Student: The target is a Tubby C 2 family protein from Eubacteriales.

Target sequence: MKLYFKQKVLSFTQSANIFDEFGNIMFTAEKELLSFGRRMHIYDNMNNEVGFVQQRLMHFMPRFSVYINGQYIADVVREFTLFKHNYHIEGLNWKIDGDFFAHDYRITCGGQYIASIHKHWMTWGDSFEIDIAYQQDTVMALAVIIAIDCVIDQSQN

Starting binder sequence: DLAQLRRDNAKLMEYYRVQYRISKLSAAIKSGRAKGRERELARLKRKATRLFKELQPAYKRQKAAYRRAEASGNGSSSRRRRQ

Predicted structure:
């Protein structure tokens, strides 16, 4: 499955649409107003909340908890490393590798491809393409990508 | 101590900004777009090293606090919901 969002979306808006390759809205990500830490809701195209990403407070490094259909699944955690900007996931055997500042990274499980994000050119402007190997992983992959984007946004002021 | 937390957060944000600048400049040098800026990259790396060392106490304090909170919560089966 391929999903798309515009390059300036999640960092500076209260909501973001996530499109298929035909321009249909498949998901919406919405930031809560007036909250400590980031709280992001993921809705499907029927306005059902299918995912939730919540920043955990009182951690030195940013940590985001991911919920799917109301159930806690895993944490996305920024690593405290000297030069490299890295993340790991606690609660799943998912690995994340790549260039996070470039929005060019992939997610694997035991070496198996799960999802990737990279810059993509569209006729209506630059966007990010999210490629997802298995439909059942769609909301979890989106949630991980959204959590990382929240950390990147906090890092840039 | 809120004052210490604010100081630690400010330094952490500077560390993140330095990491970003290192990433961008390193890529530009490798691509040939930033010829002659290797000294600037070296200065940024030294700054990152200094900030990383200075942040170690804050990292250890918060890591210890998180472990204590987790240990206190291990006897509970309830999921915490925050509004």
């Amino acid at each position: 499955m391929k999903l798309y969002f515009k390059q300036k979306v999640l960092s500076f808006t209260q909501s973001a649409n996530i499109f298929d390759e035909f321009g249909n809205i498949m998901f919406t990500a919405e930031k809560e107003l007036l909250s400590f830490g980031r709280r992001m809701h993921i809705y499907d195209n029927m306005n059902n909340e299918v995912g939730f990403v919540q920043q955990r407070l009182m951690h030195f490094m940013p940590r985001f908890s991911v919920y799917i259909n109301g159930q806690y699944i895993a944490d996305v955690v920024r690593e405290f490393t000297l030069f490299k900007h890295n993340y790991h996931i606690e609660g799943l055997n998912w690995k994340i590798d790549g260039d996070f500042f470039a929005h060019d990274y992939r997610i694997t499980c035991g070496g198996q491809y799960i999802a990737s994000i990279h810059k993509h050119w569209m006729t209506w402007g630059d966007s990010f393409e999210i490629d997802i190997a298995y439909q059942q992983d769609t909301v979890m992959a989106l949630a991980v990508i959204i959590a990382i984007d929240c950390v990147i946004d906090q890092s840039q002021n | 101590d809120l004052a210490q937390l604010r100081r630690d957060n400010a330094k952490l944000m500077e560390y993140y900004r330095v990491q970003y600048r290192i990433s961008k400049l390193s890529a530009a040098i490798k691509s040939g777009r930033a010829k002659g800026r290797e000294r600037e990259l070296a200065r940024l790396k030294r700054k990152a090293t200094r900030l990383f060392k200075e942040l170690q106490p804050a990292y250890k304090r918060q890591k210890a606090a998180y472990r204590r909170a987790e240990a206190s919560g291990n006897g509970s089966s309830s999921r915490r919901r925050r509004q």

Tutor: All structures and outcomes here are computed predictions, with nothing measured in a lab.

Student: The first variant combines F52L and Q62V in binder helix 2. F52 rests against target F80, T81 and L82, while Q62 touches target H59 and F60 and hydrogen-bonds to the F60 backbone. Suppose I claim it binds better than the start, our reference. Do you agree?

Tutor: I disagree; it is predicted to bind far worse. No reliable bound arrangement emerges. Leucine lacks the aromatic face and valine cannot form that hydrogen bond, so either change could be responsible.

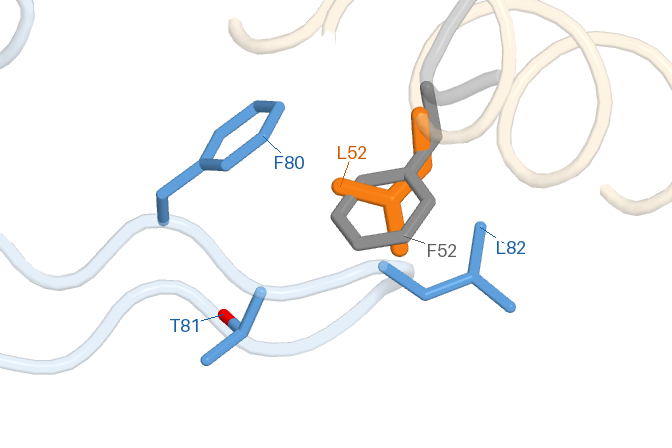
F52L laid onto the reference pose by target F80, T81 and L82, with the old side chain gray, the new one orange and target residues blue. These views use one predicted model apiece and draw its polar contacts as dashes; the discussion ignores those that don't recur across predictions.

Student: In binder helix 1, Y15 touches target F80 and hydrogen-bonds to the backbone of T81 and L82. Binder Q19 hydrogen-bonds to target R78 and the T81 backbone. What is the expected affinity change for Y15L with Q19L?

Tutor: None to speak of, so the reference stays. The binder shifts: its L15 grazes target L82, and its L19 meets target F83 and F101. Binder L2, D8 and L12 gain contacts, while Q62 loses its hydrogen bond. New packing may offset the lost bonds.

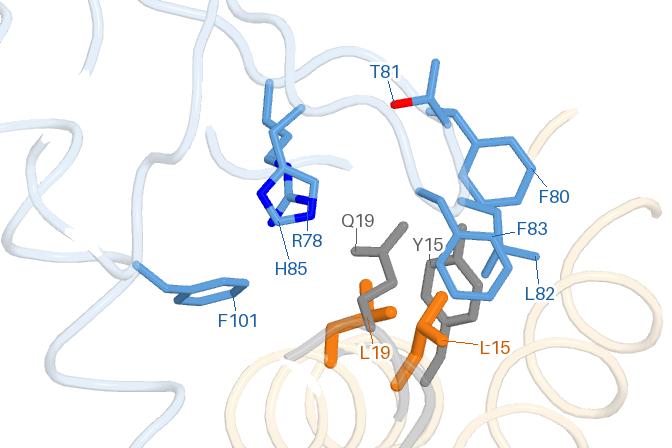
Y15L and Q19L near target R78, F80, T81, L82, F83 and F101.

Student: Binder Y20 lies against target F101 and Q156, while Q83, in the binder's tail, has no steady partner. Are Y20V and Q83W likely to reinforce the interaction?

Tutor: No, they are predicted to undermine it severely. The binder's placement becomes uncertain. Valine probably cannot span the surface that tyrosine covers, though the tail change may contribute too.

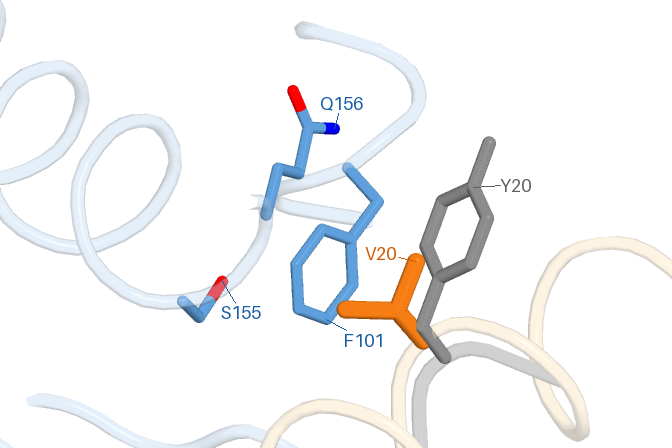
Y20V beside target F101, S155 and Q156.

Student: K45, in binder helix 2, leans on target F83. Does K45R leave binding unchanged?

Tutor: No, predicted binding goes down. There is no dependable complex to inspect. Since the charge is kept, arginine's broad, flat tip may simply fit less well here.

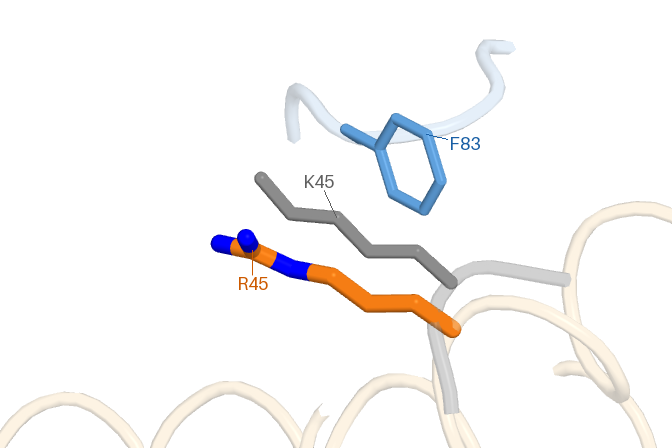
K45R beside target F83.

Student: F52H alters the binder ring that meets target F80, T81 and L82. Does this variant bind more tightly or more loosely than the reference?

Tutor: More loosely, in the prediction, and without a settled pose. Histidine keeps a ring, but a smaller, more polar one that probably suits this greasy patch less.

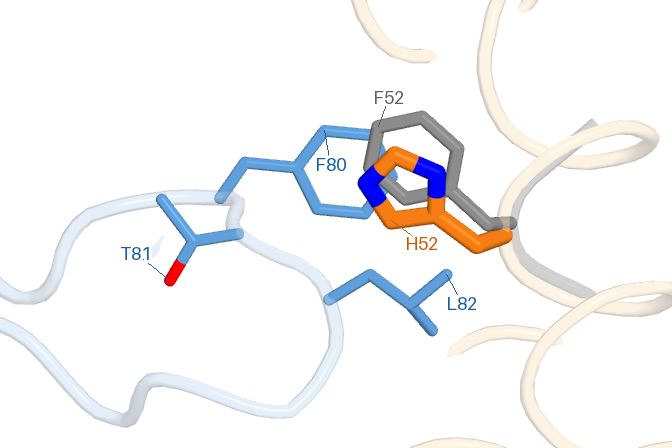
F52H with target F80, T81 and L82.

Student: In binder helix 2, Q56 brushes target F80, and Y59 sits against target F60 and F80. Claim: Q56A with Y59R makes a better binder. Agree or disagree?

Tutor: Disagree; modelled binding is far worse, with no trustworthy docking. Putting a charge where a ring meets two phenylalanines is a plausible cause, but its effect cannot be separated from that of Q56A.

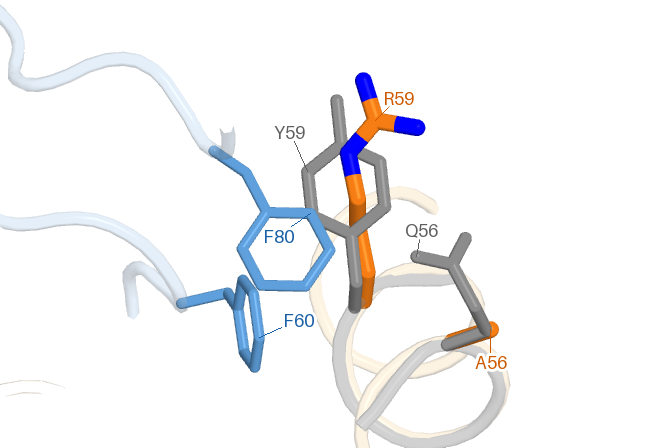
Q56A and Y59R near target F60 and F80.

Student: What affinity change is expected from F52Q, at the binder position facing target F80, T81 and L82?

Tutor: A large decrease. The binder again finds no convincing position. Glutamine is polar and has no ring, and every replacement tried here is consistent with a preference for a broad hydrophobic face.

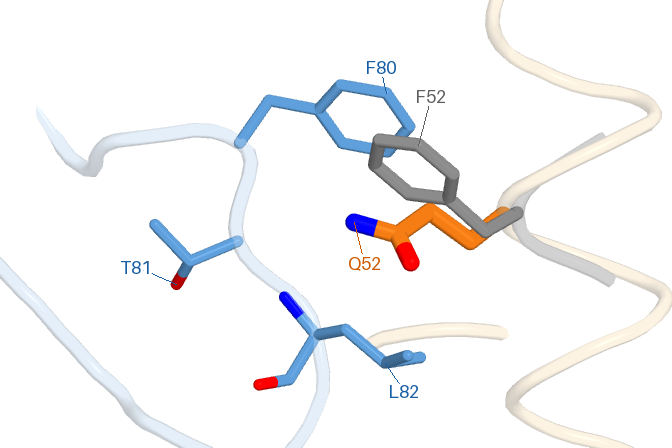
F52Q with target F80, T81 and L82.

Student: T49, in binder helix 2, only skims target L82 and F83. Is T49W likely to reinforce the interaction?

Tutor: No, it is predicted to weaken it. The complex is too uncertain to show why, though tryptophan may be too bulky. A light contact need not mean there is room to fill.

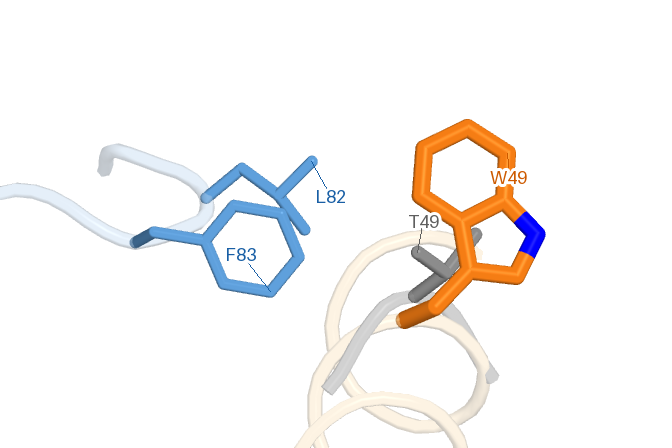
T49W beside target L82 and F83.

Student: Binder Y16, in helix 1, touches target M61, P62, R78 and S155. Binder Y66, in helix 2, touches target H59. Do Y16L and Y66D together leave binding unchanged?

Tutor: No, computed binding goes up, and this variant becomes the reference. Binder L16 keeps only target P62, and D66 has no steady partner. Binder L12 gains target M61, while binder A48 loses its packing against target F83. A smaller residue at 16 may let the helix settle better, but neither change is tested alone.

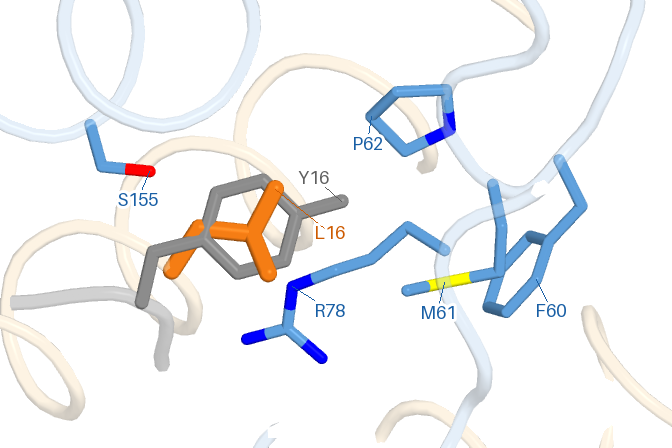
Y16L among target F60, M61, P62, R78 and S155.

Student: Y15S replaces the binder tyrosine that touches target F80 and bonds to the T81 and L82 backbone. Is binding tighter or looser?

Tutor: Tighter than the reference, as modelled, so Y15S is carried forward. S15 makes no steady contact, but the binder shifts. Its Q19 gives up hydrogen bonds to target R78 and the L82 backbone, packs against L82 and bonds to the F83 backbone. Binder I22 also reaches target F83. Removing the ring apparently permits a better seating.

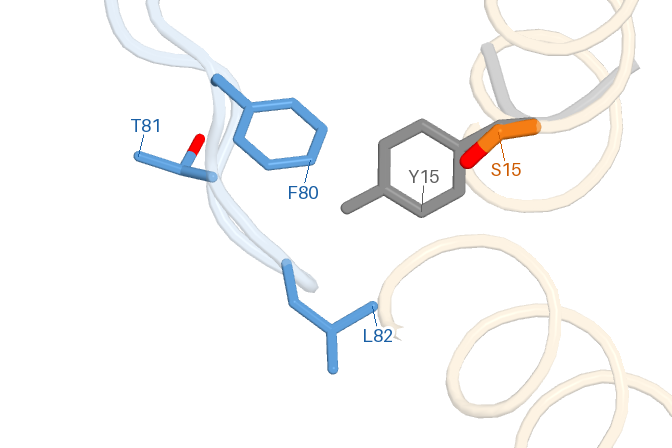
Y15S near target F80, T81 and L82.

Student: Binder L16 touches target P62, and binder Y59 touches target F60 and F80. I claim L16F with Y59M binds better than the reference. Do you agree?

Tutor: No; predicted binding is far worse. Binder F16 reaches target M61, P62 and R78, and binder M59 meets target F60, M61 and F80. However, binder L5, R17 and Q19 lose packing against target M58, S155 and L82, respectively. A ring at 16 may disturb helix 1, or the ring at 59 may be missed.

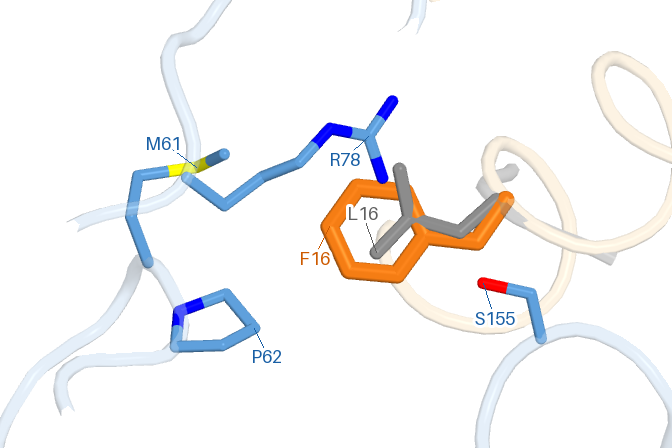
L16F among target M61, P62, R78 and S155.

Student: Binder Q19 now hydrogen-bonds to the backbone of target T81 and F83 and rests on L82. What is the expected affinity change for Q19Y?

Tutor: A decrease. Tyrosine keeps the bond to target T81 and touches L82, F83, H85 and F101, but lacks the F83 bond. Binder S23 also loses its hydrogen bond to target H85. Wider packing seems a poor substitute for glutamine's amide, which can both donate and accept hydrogen bonds along a backbone.

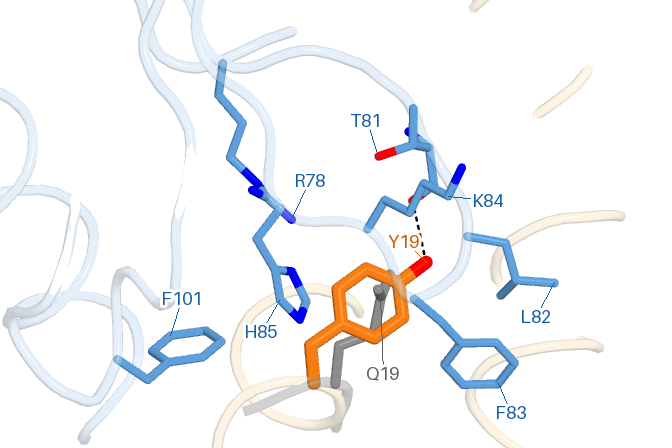
Q19Y with target T81, L82, F83, H85 and F101.

Student: Q19N keeps the amide that the binder presents to the target's T81 and F83 backbone. Is it likely to reinforce the interaction?

Tutor: No, the prediction is a much weaker interaction. N19 only grazes target R78 and F83, and the backbone bonds vanish. Asparagine is one carbon shorter, so its amide probably cannot reach.

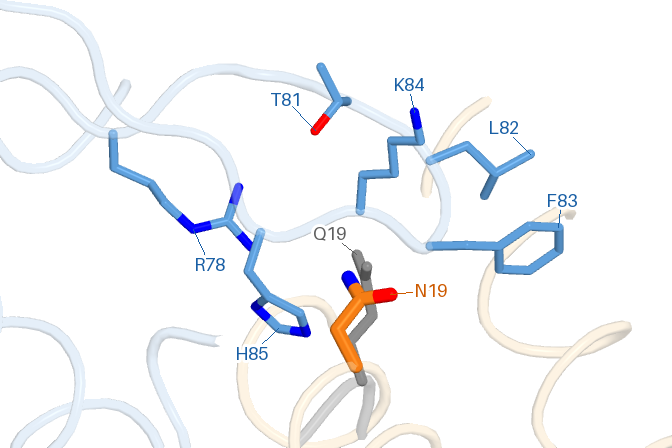
Q19N with target R78, T81, L82 and F83.

Student: Does Q19L, at that same binder site beside target T81, L82 and F83, leave binding unchanged?

Tutor: No, modelled binding drops. Leucine lies against target F83, H85 and F101, but its side chain cannot hydrogen-bond, and binder S23 loses its bond to target H85. The site seems to need both reach and polarity. In the earlier pairing with Y15L, removing the tyrosine may mask this cost.

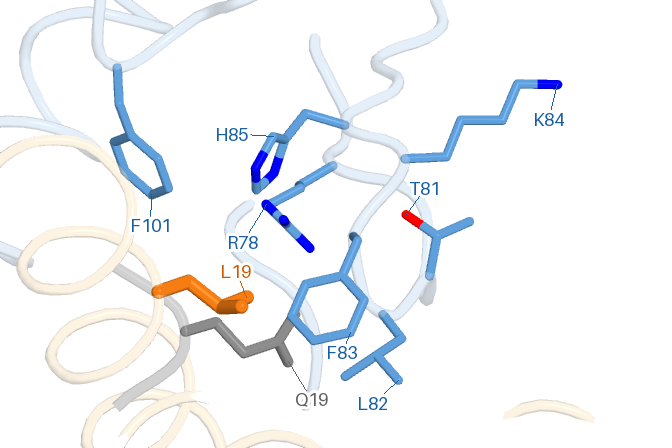
Q19L with target T81, L82, F83, H85 and F101.

Student: N9, in binder helix 1, hydrogen-bonds to the backbone of target F60. Does the N9Q variant hold the target more tightly or more loosely?

Tutor: More tightly, by prediction, and it becomes the reference. Q9 bonds instead to the backbone of target L57 and H59. The extra carbon probably brings the amide to better placed partners on this loop.

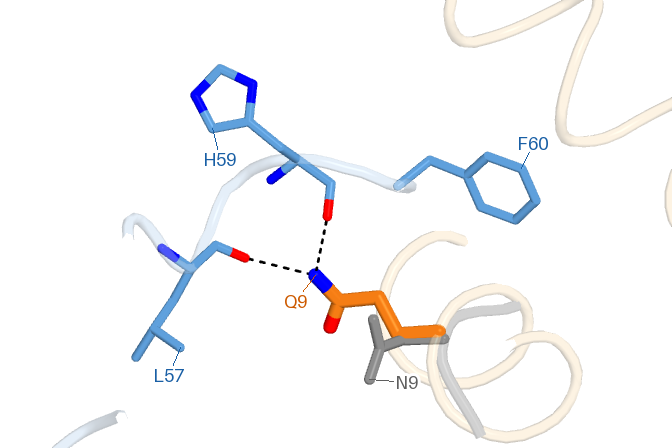
N9Q beside target L57, H59 and F60.

Student: L2, near the beginning of binder helix 1, touches target M58. Claim: L2F gives a better binder. Agree or disagree?

Tutor: Disagree; computed binding is about equal, so L2 stays. Phenylalanine touches the same methionine, suggesting that leucine already supplies enough hydrophobic surface.

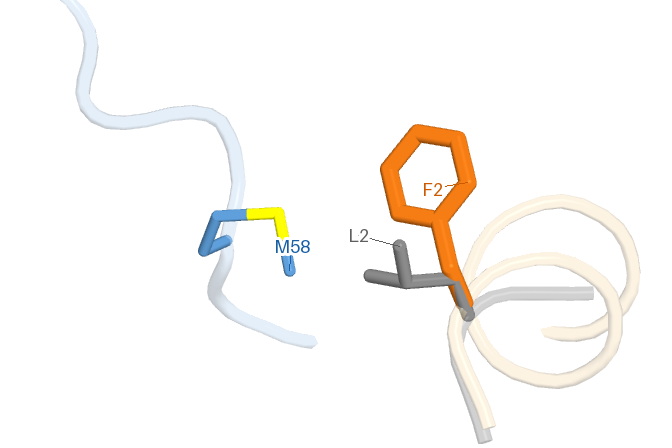
L2F beside target M58.

Student: Binder I22, in helix 1, rests on target F83, while R81 in the binder's tail has no lasting contact. What affinity change is expected from I22K with R81S?

Tutor: A large decrease, with no well-defined complex. Placing a charged lysine against target F83 is the likelier cause, although the tail change cannot be excluded.

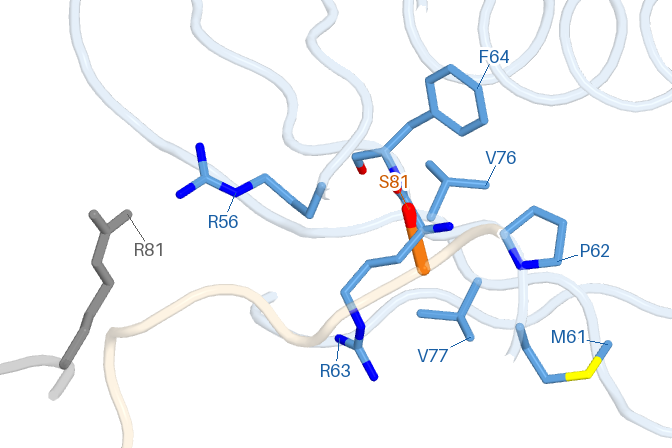
R81S laid onto the reference pose, with target R56, M61, P62, R63, F64, V76 and V77.

Student: Binder K45 contacts target F83, and nearby binder A48 lightly brushes target L82 and F83. Are K45R and A48L likely to reinforce the interaction?

Tutor: No, they are expected to undermine it. Binder R45 retains target F83, and binder L48 presses on target L82 and F83. Binder Q19 trades its L82 packing and F83 bond for a bond to target R78, and binder Y20 loses its bond to target Q156. Added bulk may displace the loop, but K45R alone is unfavorable in the starting design, so A48L's role is unclear.

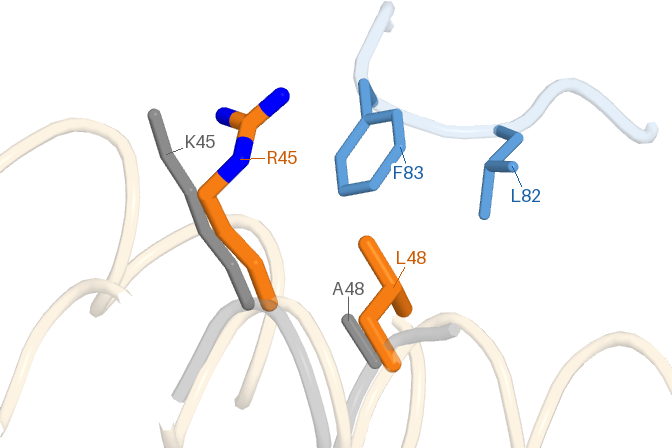
K45R and A48L near target L82 and F83.

Student: Binder S15 has no steady target contact. Does S15L leave binding unchanged?

Tutor: Yes, predicted binding is essentially unchanged, so S15 stays. Leucine just reaches target F80. Binder Q19 swaps its bond to the target's F83 backbone for bonds to R78 and the L82 backbone, and binder I22 leaves target F83. These rearrangements seem tolerable, so the gain from Y15S probably owes more to removing tyrosine than to adding serine.

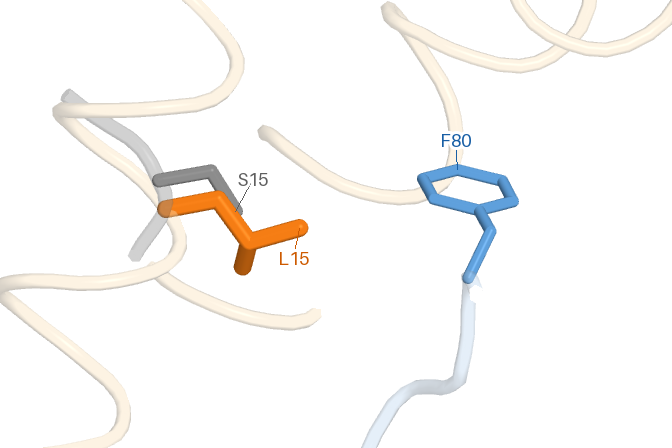
S15L beside target F80.

Student: Which design is best overall?

Tutor: The one carrying N9Q, Y15S, Y16L and Y66D. It is predicted to bind far better than the start, with a confidently modelled interface.

Its sequence is: DLAQLRRDQAKLMESLRVQYRISKLSAAIKSGRAKGRERELARLKRKATRLFKELQPAYKRQKAADRRAEASGNGSSSRRRRQ

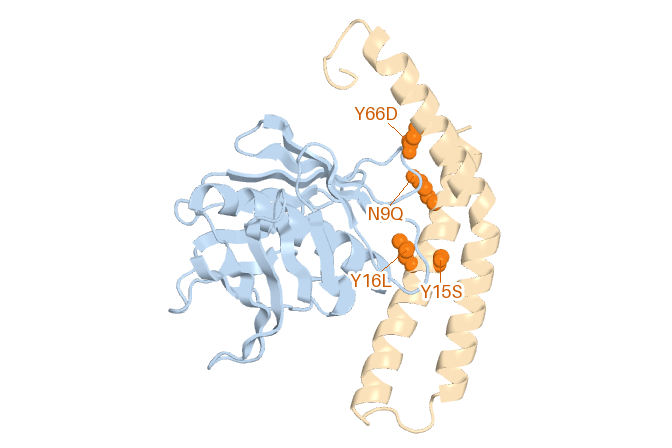
The final complex, with the target pale blue, the binder pale orange and side chains that differ from the start as orange spheres.

Student: What does this target want from a binder?

Tutor: The predictions favor hydrophobic cover for the target's phenylalanines. On binder helix 2, F52, L55 and Y59 cover the patch formed by target F60 and F80, with the clearest evidence for phenylalanine at 52. On helix 1, L12 joins that patch, Y20 meets target F101 and I22 meets target F83. Support for binder Y20, I22 and Y59 comes only from paired changes.

They also favor amides long enough to reach the target's loop backbones: glutamine at binder positions 9 and 19, and possibly 62. Serine or leucine serves at 15, and leucine is favored at 16, at least alongside D66.

They disfavor polar replacements at binder position 52, a shorter or more hydrophobic residue at 19, arginine at 45, tryptophan at 49, tyrosine at 15 and perhaps any ring at 16. A side chain that touches more of the target can still lower predicted affinity, so each change needs judging by what happens across the whole interface.